Nanobody mutations against a putative sterol carrier protein

The target is a putative sterol carrier protein from Aestuariispira: MTIESVESRISDLMAKNAPLNATIKFEFKDGGILVVESTEEVSGIAHEDGPADCTVKVKSTDLVKMMDGKLDPMLAFTMGKLKVKGDMGVAMKLTKFFE

Our starting nanobody, numbered sequentially along its chain: QVQLQESGGGLVQAGGSLRLSCAASGNNLSIFFMGWYRQAPGKEREFVAGILSDGTTYYADSVKGRFTISRDNAKNTVYLQMNSLKPEDTAVYYCAVILDDPSGDKWRDPYWGQGTQVTVSS

All structures and outcomes here come from a structure prediction model, not from measurement, and real binding may differ.

1. We begin with Y58T+W107V, and predicted affinity falls. In the starting nanobody, Tyr58 of CDR2 rests on the target's helical Met92 and Lys96, while Trp107 of CDR3 covers the strand residues Thr55, Lys57, Lys83, Val84 and Lys85. The variant cannot be placed reliably. Shrinking two aromatic side chains probably sacrifices buried surface, though we cannot apportion the blame.

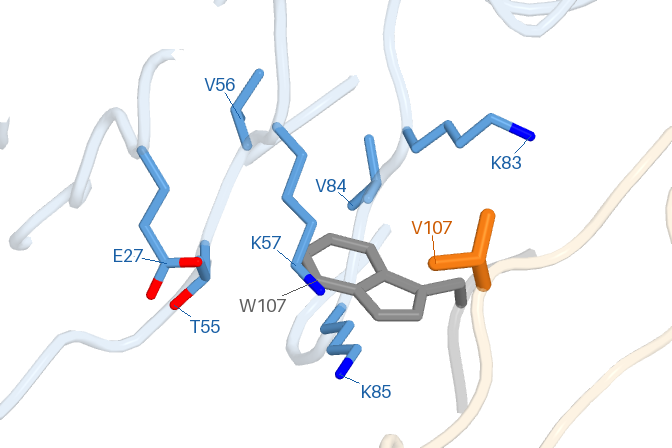
W107V near target Thr55, Lys57 and Lys83 to Lys85, with the old side chain gray, the new one orange and target residues blue. Here and below, any dashes link polar atoms that lie close in one sampled model; the description keeps to bonds found in a majority of the models.

2. Next, W107F+R108K in CDR3 is predicted to bind more tightly and becomes the incumbent. Phe107 covers the same target patch as tryptophan, so the smaller ring seems sufficient. Lys108 keeps the main-chain hydrogen bond with target Val84 but gives up arginine's bond to Gly86 and its packing against Phe77 and Met88. These contacts do not explain the gain, and neither mutation can claim it alone.

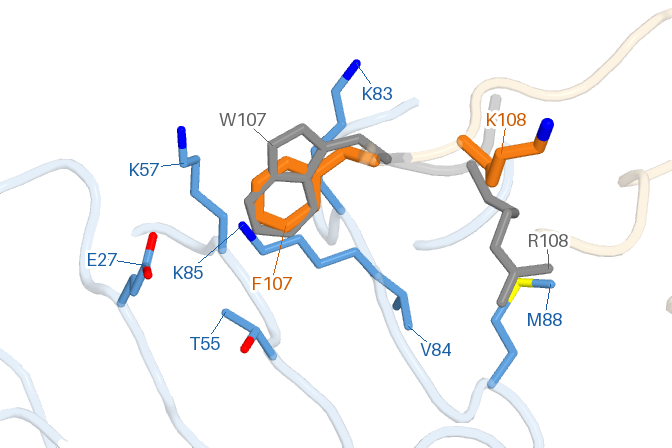
W107F+R108K with target Thr55, Lys57, Lys83 to Lys85 and Met88.

3. With P110T, also in CDR3, predicted affinity rises, and we carry the mutation forward. Proline simply lay against the target's helical Thr78. Threonine keeps that contact and hydrogen-bonds to the Thr78 backbone, plausibly the source of the gain. The nanobody's framework Trp112 also reaches target Met79.

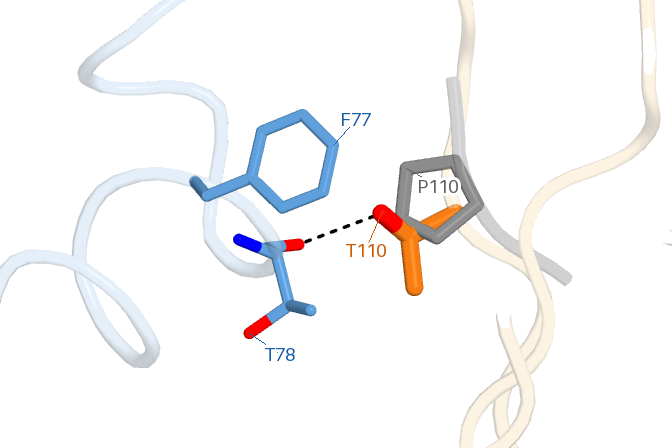
P110T beside target Phe77 and Thr78.

4. Y58E is predicted to bind much more weakly. The incumbent's tyrosine lies against target Met74, Met92 and Lys96; with glutamate, no dependable pose emerges. A nearby lysine might seem to invite an acid, but the methionines probably need the ring's nonpolar face.

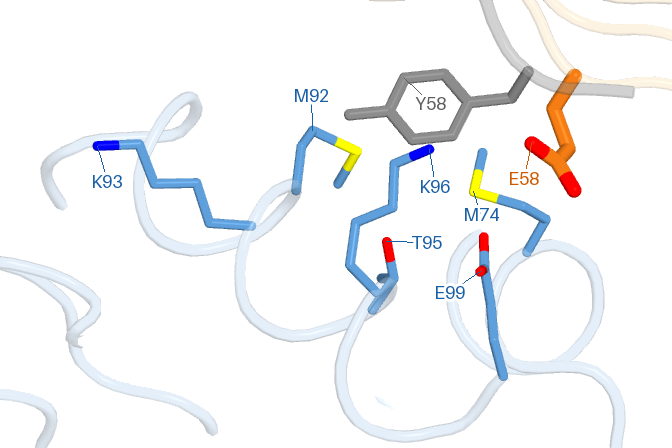
Y58E with target Met74, Met92 and Lys96.

5. Predicted affinity drops steeply for F107S+T110D, whose position on the target is uncertain. Serine cannot fill the ring's place on the target strands, and aspartate brings a charge to where threonine bonded with the Thr78 backbone. Either could be responsible.

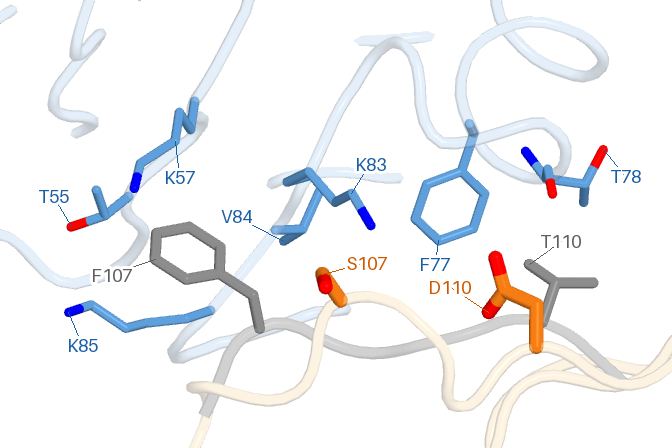
F107S+T110D, laid onto the incumbent's pose, with target Thr55, Lys57, Thr78 and Lys83 to Lys85.

6. D105S, in CDR3, is predicted to be severely damaging. Asp105 only grazes target Lys85, yet the serine variant has no trustworthy placement. So slight a contact does not explain this; charge attraction or loop shape might.

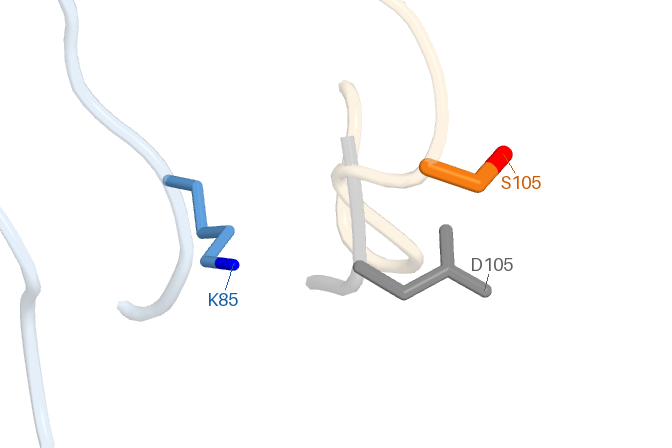
D105S, laid onto the incumbent's pose, near target Lys85.

7. In CDR2, L52M sharply lowers predicted affinity. Leucine and methionine both rest on target Met92, so the contacts offer no explanation. Perhaps the branched, less flexible leucine fits better.

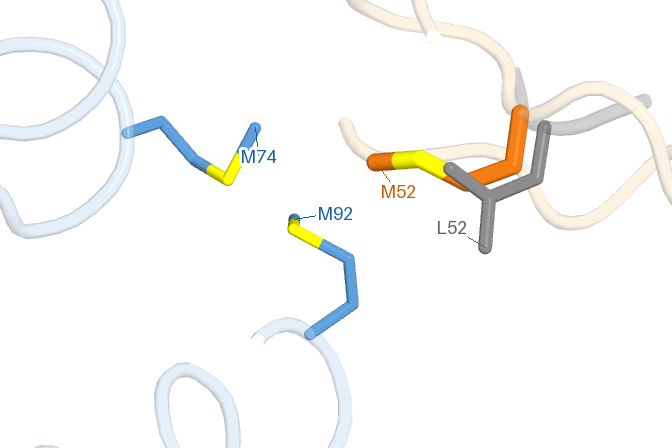
L52M near target Met74 and Met92.

8. The CDR3 mutation I98T is predicted to bind more weakly. Threonine still touches target Phe77, which the nanobody's Phe33 now also reaches, but Thr110 loses its bond to the Thr78 backbone. A smaller, polar side chain is probably a poorer partner for that phenyl ring.

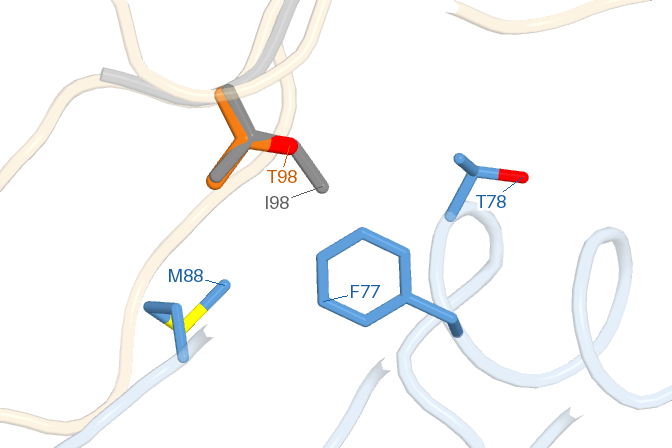
I98T with target Phe77, Thr78 and Met88.

9. For D105W+F107R, predicted affinity falls a long way, and the model finds no convincing complex. Arginine would bring positive charge to the target's Lys57, Lys83 and Lys85, where the neutral ring sat. But the acid near Lys85 is gone too, and step 6 showed that replacing it can be costly by itself.

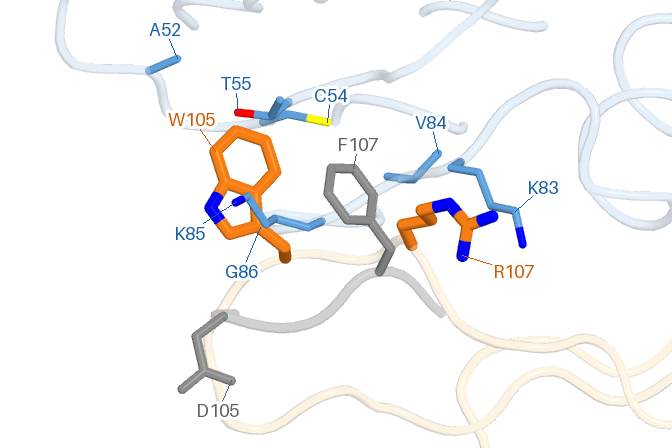
D105W+F107R, laid onto the incumbent's pose, near target Thr55 and Lys83 to Gly86.

10. T110V is predicted to be highly damaging. Valine has threonine's shape without the hydroxyl: it still touches target Thr78 but loses the backbone bond. The nanobody also loses Tyr37's hydrogen bond to Thr78, Asp109's salt bridge to Lys83 and Trp112's contact with Met79, although Tyr58 gains a bond to the Met92 backbone. Together with step 3, this suggests that the hydroxyl matters.

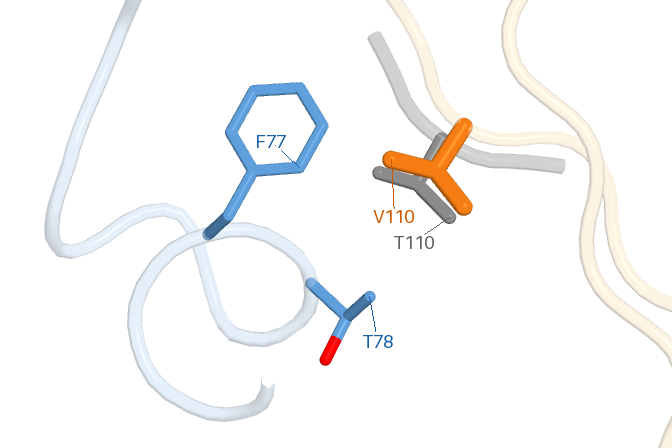
T110V beside target Phe77 and Thr78.

11. F32E, in CDR1, is predicted to be tolerated, with about the same affinity, and the incumbent stays. Phenylalanine lay against target Met88 and Met92. Glutamate keeps Met88 and bonds to its backbone, but sits near the like-charged Asp87. Elsewhere, the nanobody's Lys108 gains a bond to Gly86 while Thr110 loses its bond to Thr78, and packing around Met88 rearranges. Gains and losses apparently cancel.

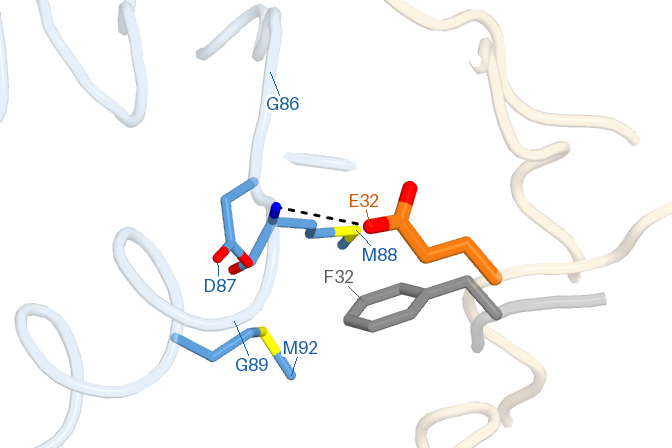
F32E with target Asp87, Met88 and Met92.

12. G104D+F107L, both in CDR3, is predicted to bind far more weakly. Gly104 formed a main-chain hydrogen bond with target Gly86; aspartate makes no lasting contact. Leu107 leaves the lysines for target Phe77, Val84 and Met88, while Lys108's bond to Val84 and Asp109's salt bridge disappear. The loop seems to slip off the strand edge, through either mutation or both.

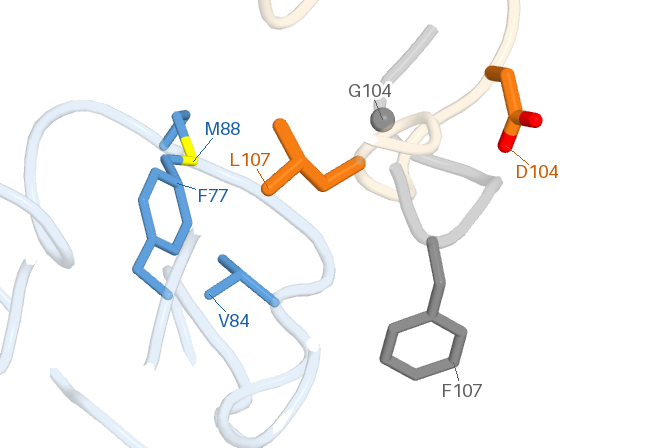
G104D+F107L near target Phe77, Val84 and Met88, with the old binder laid onto the new pose.

13. A large fall in predicted affinity follows F33I+G104K. In CDR1, Phe33 touched target Met74 and Thr78; isoleucine touches Met74, Phe77 and Met92. Lys104 meets target Gly86 but lacks glycine's main-chain bond. As in step 12, glycine's flexibility may be needed there, though neither step isolates it.

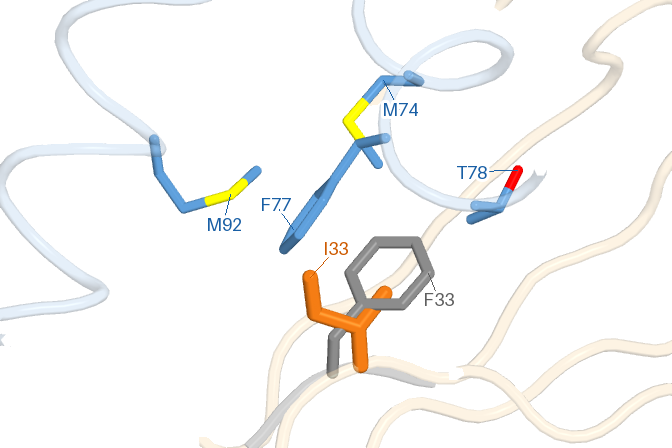
F33I with target Met74, Phe77, Thr78 and Met92.

14. With Y58D, the nanobody is predicted to bind much more weakly. Aspartate only brushes target Met74 and loses Met92 and Lys96, and framework Tyr37 no longer bonds to the Met74 backbone. As with glutamate, charge seems a poor substitute for aromatic surface.

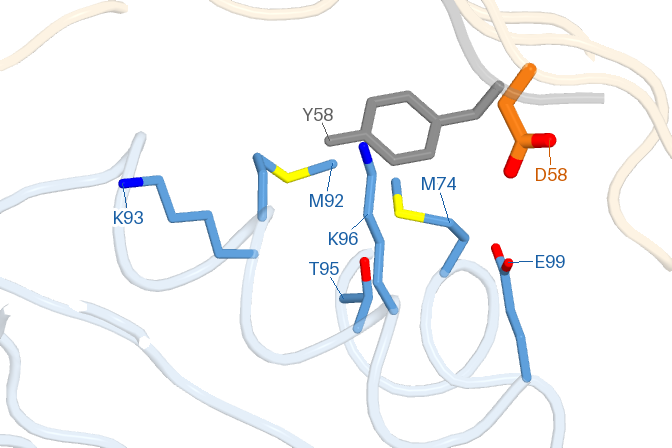
Y58D with target Met74, Met92 and Lys96.

15. D105S+F107L is predicted to be very damaging, leaving the binding arrangement unresolved. It removes both the acid near target Lys85 and the ring on the strands. Since D105S alone behaves similarly, we learn little about leucine.

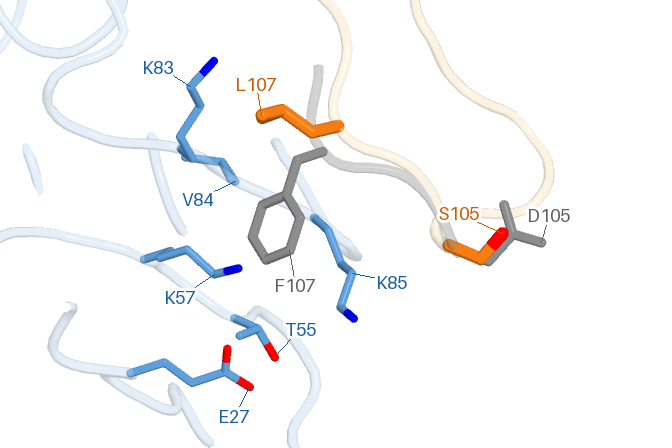
D105S+F107L, laid onto the incumbent's pose, with target Thr55, Lys57 and Lys83 to Lys85.

16. K108H raises predicted affinity greatly and gives us a new incumbent. Lysine touched target Met88 and paired with Val84 through its main chain. Histidine retains both interactions, nestles against Phe77, Lys83 and Val84, and hydrogen-bonds to the backbones of Phe77 and Val84. Its compact ring, able to donate and accept hydrogen bonds, seems well suited to bridging helix and strand. The nanobody's Phe32 also gains Gly89 and Ile98 gains Met88, while Asp109's salt bridge is lost.

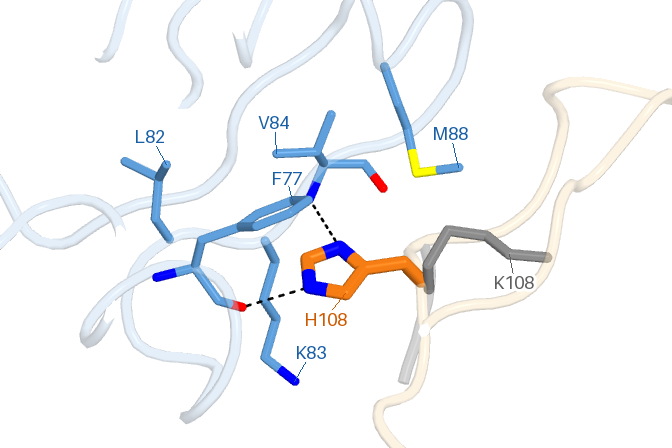
K108H among target Phe77, Lys83, Val84 and Met88.

17. Predicted affinity is essentially unchanged by L99W+D100P, so we keep the incumbent. Both CDR3 positions only skim target Met88, before and after, though the nanobody's Phe33 picks up Phe77. Even drastic substitutions seem to be tolerated at this fringe.

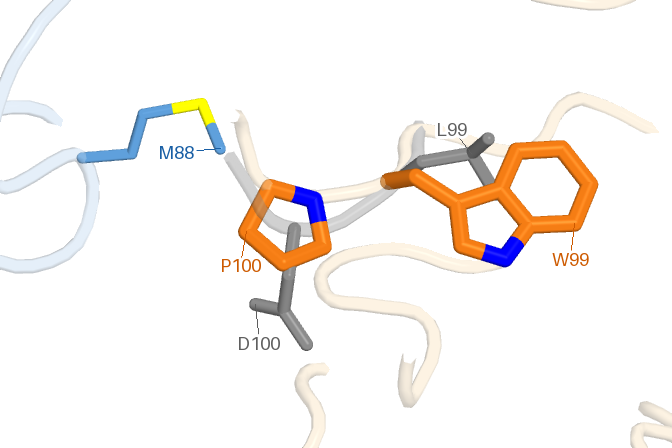
L99W+D100P near target Met88.

18. I98Q+D101E, in CDR3, is predicted to bind far more weakly. Glutamine keeps isoleucine's contacts with target Phe77 and Met88, while Glu101 loses aspartate's faint touch on Met88. The nanobody's Phe33 loses Thr78, Tyr37 loses its packing against Met74, and Gly104 loses its bond to Gly86. A polar residue at 98 may again be unsuitable, but we cannot exclude an effect of Glu101.

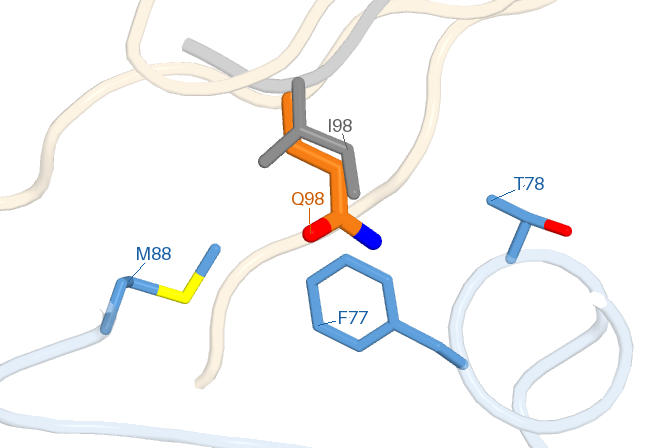
I98Q with target Phe77, Thr78 and Met88.

19. With F107I+H108W, predicted affinity falls heavily. Of the ring's former target partners, Ile107 keeps only Lys83. Trp108 keeps only Met88 and loses all of histidine's hydrogen bonds, and the nanobody's Phe33, Tyr37 and Ile98 also shed contacts. Tryptophan may be too bulky, or isoleucine may cover too little.

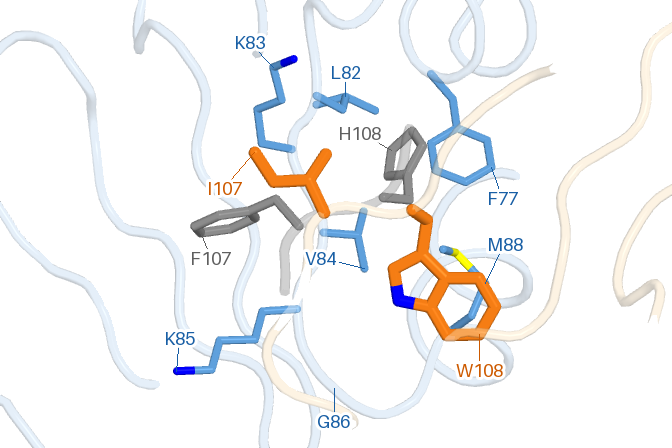
F107I+H108W with target Phe77, Lys83 to Lys85 and Met88.

The best design is the incumbent from step 16, carrying W107F+R108H+P110T relative to the start. Its modelled interface is confident, and it is predicted to bind far more tightly than the starting nanobody: QVQLQESGGGLVQAGGSLRLSCAASGNNLSIFFMGWYRQAPGKEREFVAGILSDGTTYYADSVKGRFTISRDNAKNTVYLQMNSLKPEDTAVYYCAVILDDPSGDKFHDTYWGQGTQVTVSS

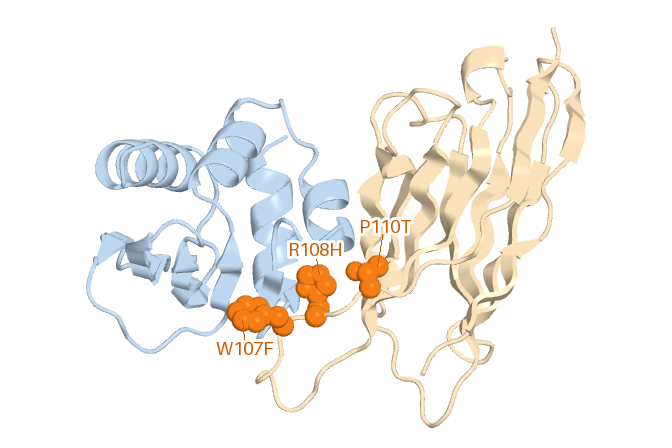
The final complex, with the target pale blue, the nanobody pale orange and side chains that differ from the start as orange spheres.

So what does this target want? Along its strands, the predictions favor an aromatic ring at nanobody position 107 and main-chain pairing from Gly104 and His108, although mutations at 104 and 107 were never tested alone. The clearest gains are histidine at 108, linking target Phe77 and Val84, and threonine at 110, bonding to the Thr78 backbone.

On the target's methionine-rich helices, the predictions favor nonpolar surface from the nanobody's Tyr58, Leu52 and Ile98, supported by Phe33 and the unmutated framework residues Tyr37, Phe47 and Trp112. Positions 32, 99 and 100 look more forgiving. The predictions argue against acids at 58, polar residues at 98, methionine at 52, valine at 110, and replacing Asp105, however slight its contact appears.